# Side-chain swaps in a nanobody against a DUF6378 domain-containing protein

The target is a DUF6378 domain-containing protein: MTRASILNEAEKCVCGQREQDYGSPEDNFKTIASLWTSYKGVEFTPVDVSMMMALLKIARISTGTATKDSFVDLAGYAACGGEIKFKEENK

The starting nanobody, numbered sequentially rather than by an antibody scheme: QVQLQESGGGLVQPGGSLRLSCAASGRISSTASVSWFRQAPGKEREFVAVAAWSKDITFYADSVQGRFTVSRDDAKNTVYLQMNSLKPEDTAVYYCAIYQVYTSSSSRHYWGQGTQVTVSA

Modelled complex:
Amino acid sequence: MTRASILNEAEKCVCGQREQDYGSPEDNFKTIASLWTSYKGVEFTPVDVSMMMALLKIARISTGTATKDSFVDLAGYAACGGEIKFKEENK
Amino acid sequence: QVQLQESGGGLVQPGGSLRLSCAASGRISSTASVSWFRQAPGKEREFVAVAAWSKDITFYADSVQGRFTVSRDDAKNTVYLQMNSLKPEDTAVYYCAIYQVYTSSSSRHYWGQGTQVTVSA
């Protein structure tokens, strides 16, 4: 497993067929943000979702329960969060 | 604008059942969530349940899990809270709420006026 293969797999997970099957990452993170906000009574944004999911993967890696997918998922959350964060800035 | 109206509250004996309704007016985003909260006299408002508006995703507070169920009727734009095996500690004003996330920096909460549920000892 190489850094190139991790990045390529992350791209497959967050783009292409996955997006067609499961909707855009932004729409998914909006749904998650709305559920979390309702549950905890504290506002979460879609970017917060991406960052908190990234922290989950970091925790799994740091505790030795990580799988190969943990790093792929971490890269994917960073990419999705970055896209959402800077989409509004480009306007 | 979204407006919410709860109904279905009332007086019930322990072990009984009630179904609360939350009728929504206006357009609700597919990424929204609908939730139920309750507030007993002298206590802070507490989370009861949440459901995604457009997906089959639900989550319940531990105190009500297995007894309460959220469902939705799309034709009526209405959300239900089925409350079974009611206990005196379930006595509260129940509120429905809808939370809509429009952008990464834009969101809105919508609240109903509440409906009283009383479970007699």

All structures and binding outcomes here are computed predictions, and none comes from an experiment.

## 1. S33→G + S107→D

The binder's S33, in CDR1, lies against target S34 and L35 and hydrogen-bonds to S38 and the S34 backbone. Its S107, in CDR3, hydrogen-bonds to target E43. With both swapped, predicted binding is far weaker, and the model finds no reliable placement. Glycine removes a bonding side chain and aspartate may repel E43, so either could be responsible.

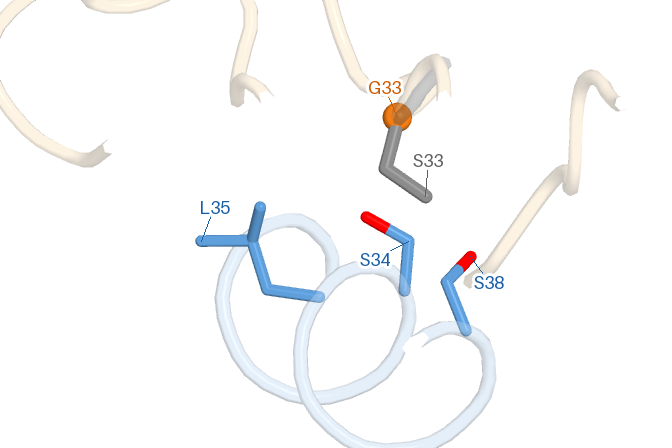
S33→G laid onto the earlier pose near target S34, L35 and S38, with the old side chain gray, the new one orange and target residues blue. Here and below, any dashes link polar atoms that lie close in one sampled model; the text goes by what most predictions agree on, which may be fewer bonds.

## 2. V101→Q

In CDR3, V101 rests against target K30, S34 and P46. The glutamine variant comes out behind in the prediction, with no dependable binding geometry. A polar amide is probably a poor substitute for hydrocarbon beside a proline ring and the stem of a lysine.

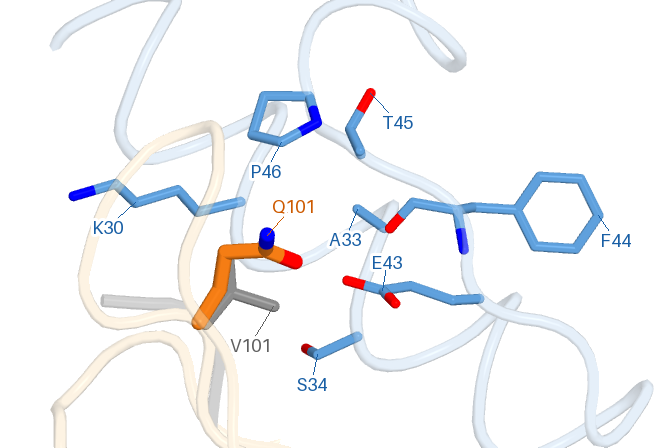
V101→Q among target K30, A33, S34 and P46.

## 3. F59→W

The CDR2 residue F59 leans on target Y39. Tryptophan leaves predicted binding about the same. It keeps the packing and adds a hydrogen bond to Y39, but the variant offers no advantage and is set aside.

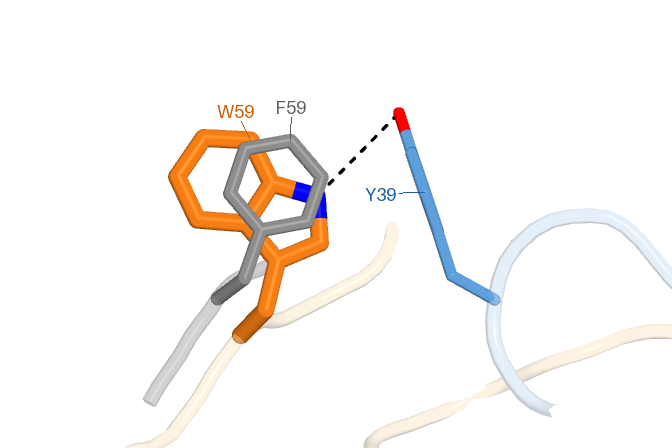
F59→W beside target Y39.

## 4. A52→V

The binder's A52, in CDR2, only grazes target T31 and L35. With valine here, the nanobody is much less likely to bind, by the model, and its position on the target becomes uncertain. Alanine's light contact may reflect a tight space that cannot take a branched side chain.

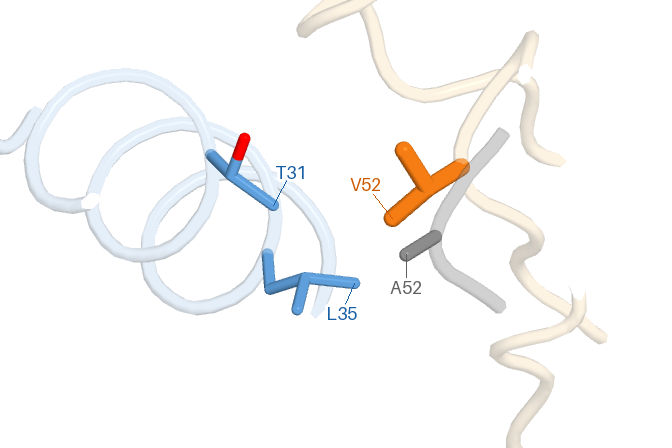
A52→V near target T31 and L35.

## 5. A52→Y

Tyrosine now replaces the same alanine at the edge of target T31 and L35. The modelled interaction gets far weaker, and no convincing complex emerges. Like the valine result, this suggests little room for growth.

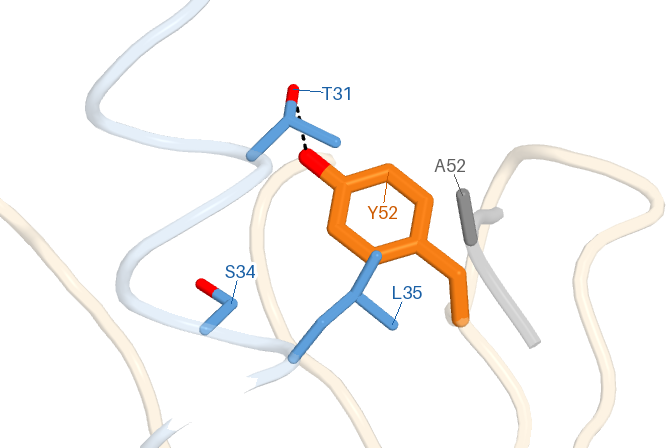
A52→Y near target T31, S34 and L35.

## 6. H109→W

Late in CDR3, H109 makes only glancing contact with target T37. The tryptophan variant comes out ahead in the prediction and becomes the best design so far. W109 packs against target T37 and S38, while the binder's S35 gains a hydrogen bond to S38. The broader ring probably covers helix surface that histidine hardly reaches.

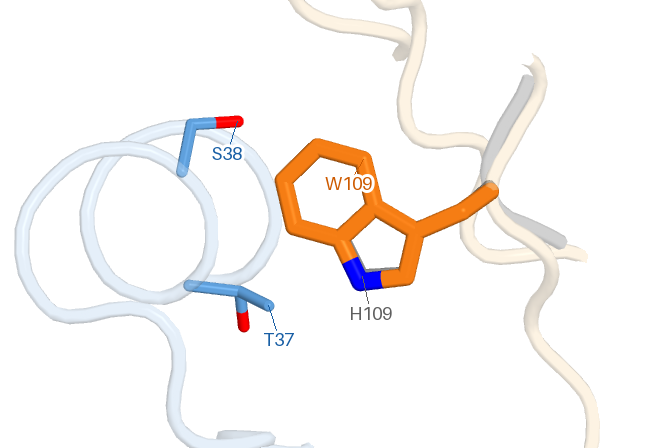
H109→W beside target T37 and S38.

## 7. A52→Y

Tyrosine is tried again in place of A52, which skims target T31 and L35, this time with W109 present. Predicted binding is much weaker than for the best design so far, again without a trustworthy pose. The added packing at 109 does not appear to offset the presumed crowding.

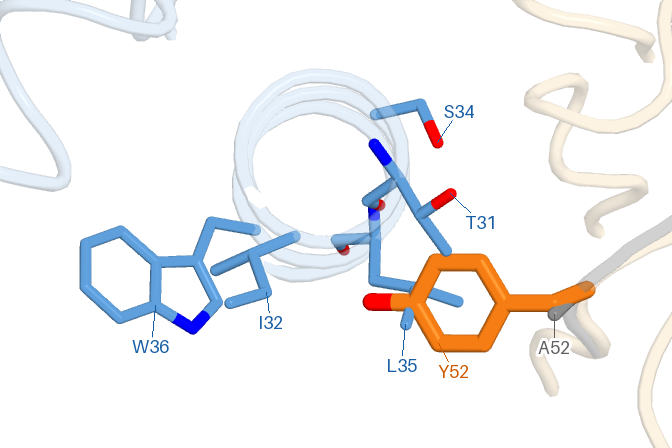
A52→Y laid onto the earlier pose near target T31, S34 and L35.

## 8. V50→I

V50, in CDR2, sits against target L35 and S38. Isoleucine makes the modelled interaction weaker. I50 touches S38 and Y39 but leaves L35, and the binder's framework residue F47 loses contact with S38. An extra methylene seems enough to disturb a close fit.

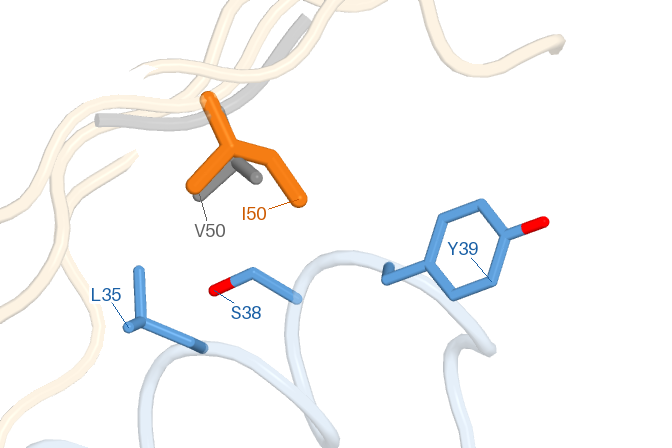
V50→I among target L35, S38 and Y39.

## 9. F59→Y

Tyrosine adds a hydroxyl to the F59 ring that meets target Y39. The variant comes out level in the prediction, so phenylalanine stays. Y59 still packs against Y39, suggesting that the ring matters more than what it carries.

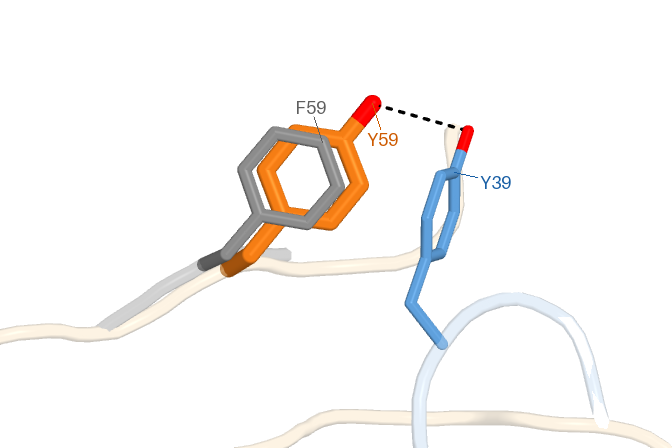
F59→Y beside target Y39.

## 10. S33→T

Threonine adds a methyl to S33, which touches target S34 and L35 and hydrogen-bonds to S38 and the S34 backbone. Predicted binding hardly changes, and the swap is not kept. T33 preserves these contacts, although the binder's V101 slips off target S34. The site appears to tolerate a small branched residue.

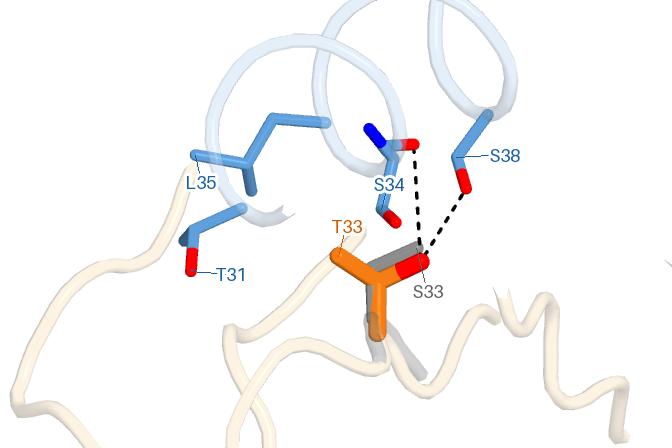
S33→T near target S34, L35 and S38.

## 11. S33→V + V101→I

This variant replaces S33, with its packing and hydrogen bonds around target S34, L35 and S38, together with V101, which contacts target K30, S34 and P46. Predicted binding is stronger, and both swaps enter the best design so far.

V33 keeps the packing against S34 and L35 without the hydrogen bonds, and I101 meets K30, A33 and P46. Hydrogen bonds from binder T31 to target S34 and from binder K55 to target N28 also disappear. Improved nonpolar fit may outweigh these losses, though neither swap can be credited alone.

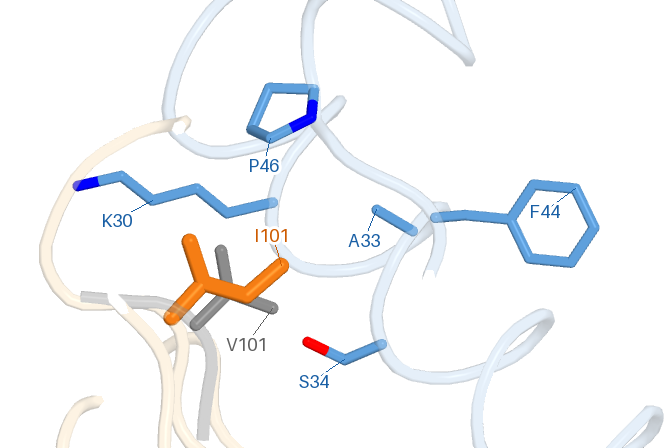
V101→I among target K30, A33, S34 and P46.

## 12. W109→H

Histidine returns in place of W109, which covers target T37 and S38. The variant falls behind in the prediction. H109 merely brushes T37, supporting the idea that tryptophan's larger surface is useful with V33 and I101 present too.

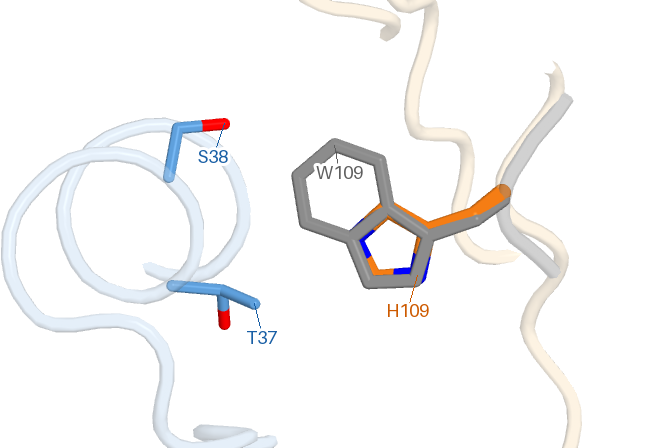
W109→H beside target T37 and S38.

## 13. V33→I + F59→I

Isoleucine replaces both V33, which contacts target S34 and L35, and F59, which contacts target Y39. By the model, this variant is less likely to bind. Both new residues keep the same partners, but the binder's W109 loses target T37. Extra bulk at 33 or loss of the ring at 59 could be the cause.

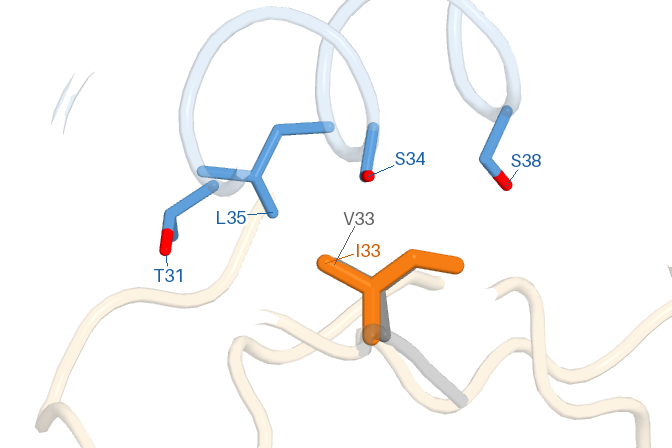
V33→I near target S34, L35 and S38.

## 14. F59→S

Serine takes the place of the F59 ring lying against target Y39. The modelled interaction gets weaker. S59 scarcely reaches Y39, so the likely cost is lost packing, which phenylalanine, tyrosine and tryptophan all provide.

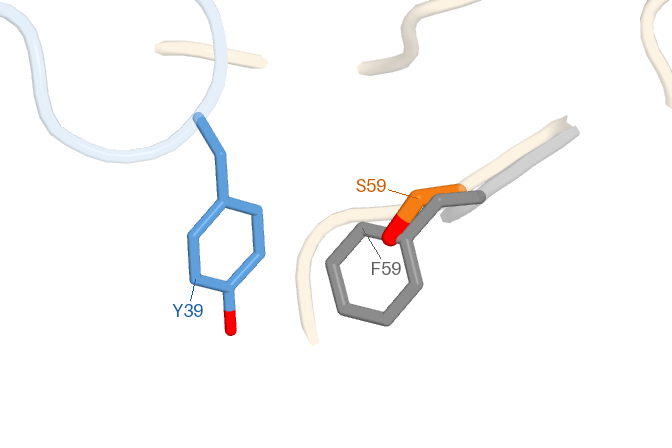
F59→S beside target Y39.

## 15. Y99→D

In CDR3, Y99 lies across target S34 and T37. Aspartate comes out far behind in the prediction. D99 touches and hydrogen-bonds to S34 but gives up T37. The binder's K55 regains its bond to target N28 and its R108 forms a salt bridge with target E43, while its Y102 and S107 lose their bonds to target K30 and E43. The new polar contacts apparently cannot make up for trading a broad ring for a small charged group.

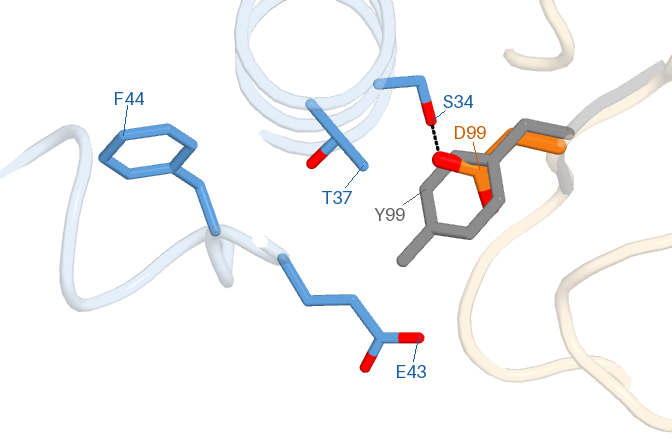
Y99→D near target S34, T37 and E43.

## 16. S104→D

The CDR3 residue S104 hydrogen-bonds to target E88 through both backbone and side chain. With aspartate, predicted binding is essentially unchanged, and the swap is not carried forward. D104 has no persistent target contact, binder I101 leaves target A33, and binder Y102 loses its bond to target K30. The contacts do not explain why these losses cost so little.

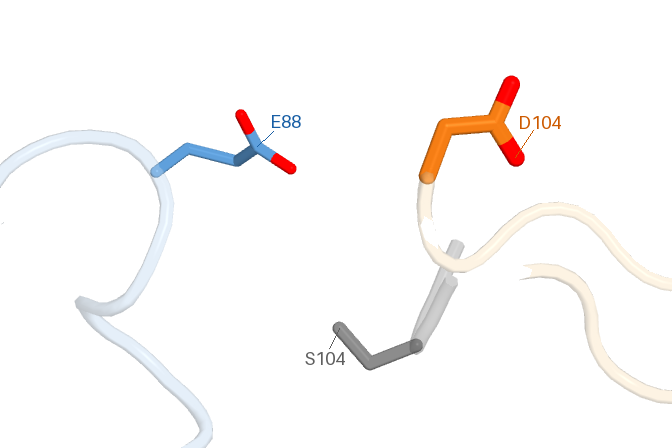
S104→D near target E88, with the old binder laid onto the new pose.

## 17. V50→Y + W109→S

V50 contacts target L35 and S38, and W109 contacts target T37 and S38. Swapping both makes the nanobody far less likely to bind, by the model, which settles on no credible arrangement. Tyrosine may overfill one site while serine leaves the other bare, but their effects cannot be separated.

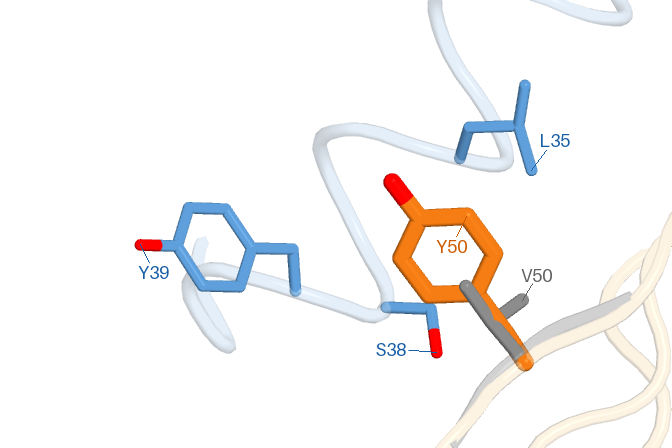
V50→Y laid onto the earlier pose near target L35, S38 and Y39.

## 18. Y99→W + S107→G

These swaps replace Y99, which rests on target S34 and T37, and S107, which hydrogen-bonds to target E43. Predicted binding is weaker. W99 keeps tyrosine's partners and also reaches E43, while G107 makes no lasting contact. Binder I101 loses target A33, and binder Y102 loses its bond to target K30. The larger ring, the more flexible glycine or both may shift CDR3.

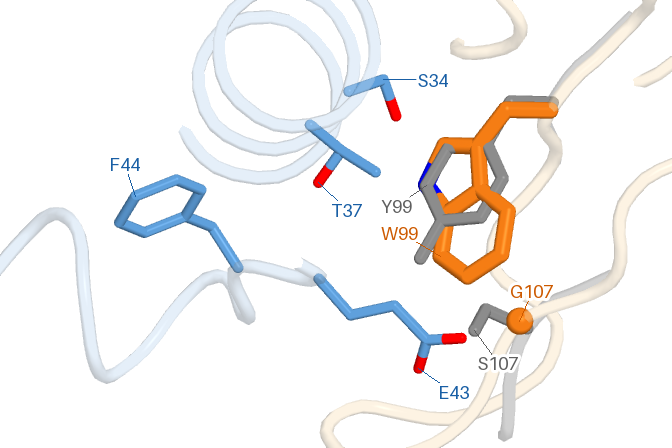
Y99→W + S107→G near target S34, T37 and E43.

## 19. S104→Q

Glutamine replaces S104, a hydrogen-bond partner of target E88. The modelled interaction gets stronger, and the swap is kept. Q104 packs against target T45, V47 and I84 and hydrogen-bonds to T45 and the V47 backbone. Meanwhile, the binder's T103 and S105 take over bonding to E88. The longer, neutral side chain seems to reach a fresh patch while its neighbours keep the glutamate engaged.

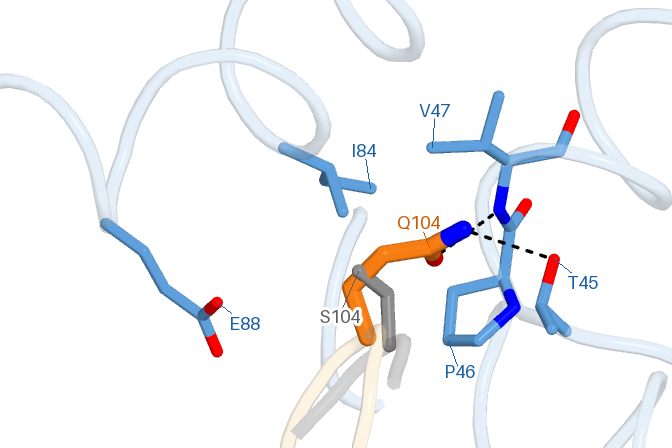
S104→Q among target T45, V47, I84 and E88.

## What this target wants from a binder

The best design overall carries S33→V + V101→I + S104→Q + H109→W: QVQLQESGGGLVQPGGSLRLSCAASGRISSTAVVSWFRQAPGKEREFVAVAAWSKDITFYADSVQGRFTVSRDDAKNTVYLQMNSLKPEDTAVYYCAIYQIYTQSSSRWYWGQGTQVTVSA

Its predicted binding is far stronger than that of the starting nanobody, although the model has only moderate confidence in the interface.

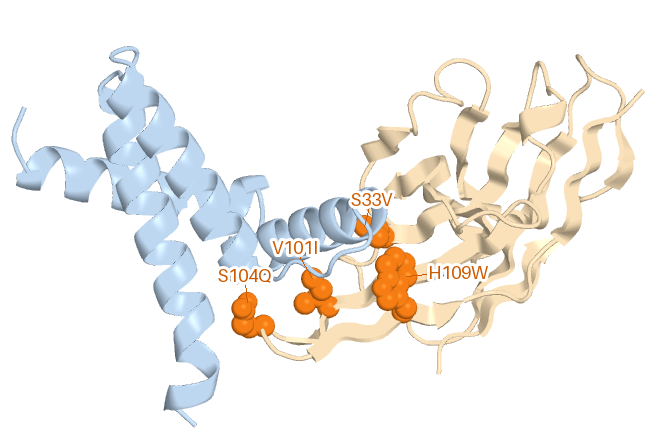
The whole final complex, with the target pale blue, the binder pale orange and the side chains that differ from the start as orange spheres.

The predictions favor closely fitted, largely nonpolar cover for the target's helical stretch from K30 to Y39. On the binder, that means valine at 50, tyrosine at 99, tryptophan at 109 and an aromatic ring at 59, supported by the untested F47 and I57. V33 and I101 are favored as a pair.

Around target E43, T45, V47 and E88, the predictions favor neutral hydrogen-bonding residues in CDR3. Glutamine at 104 supplies both reach and packing, with T103, S105 and S107 bonding to the glutamates, although the individual value of those smaller residues is not established.

The model argues against enlarging the binder's A52 or V50, shrinking F59 to serine or W109 to histidine, and placing aspartate at 99 or glutamine at 101. An added hydrogen bond is no guarantee of stronger predicted binding, and extra bulk appears to help only where there is room for it and target surface within reach.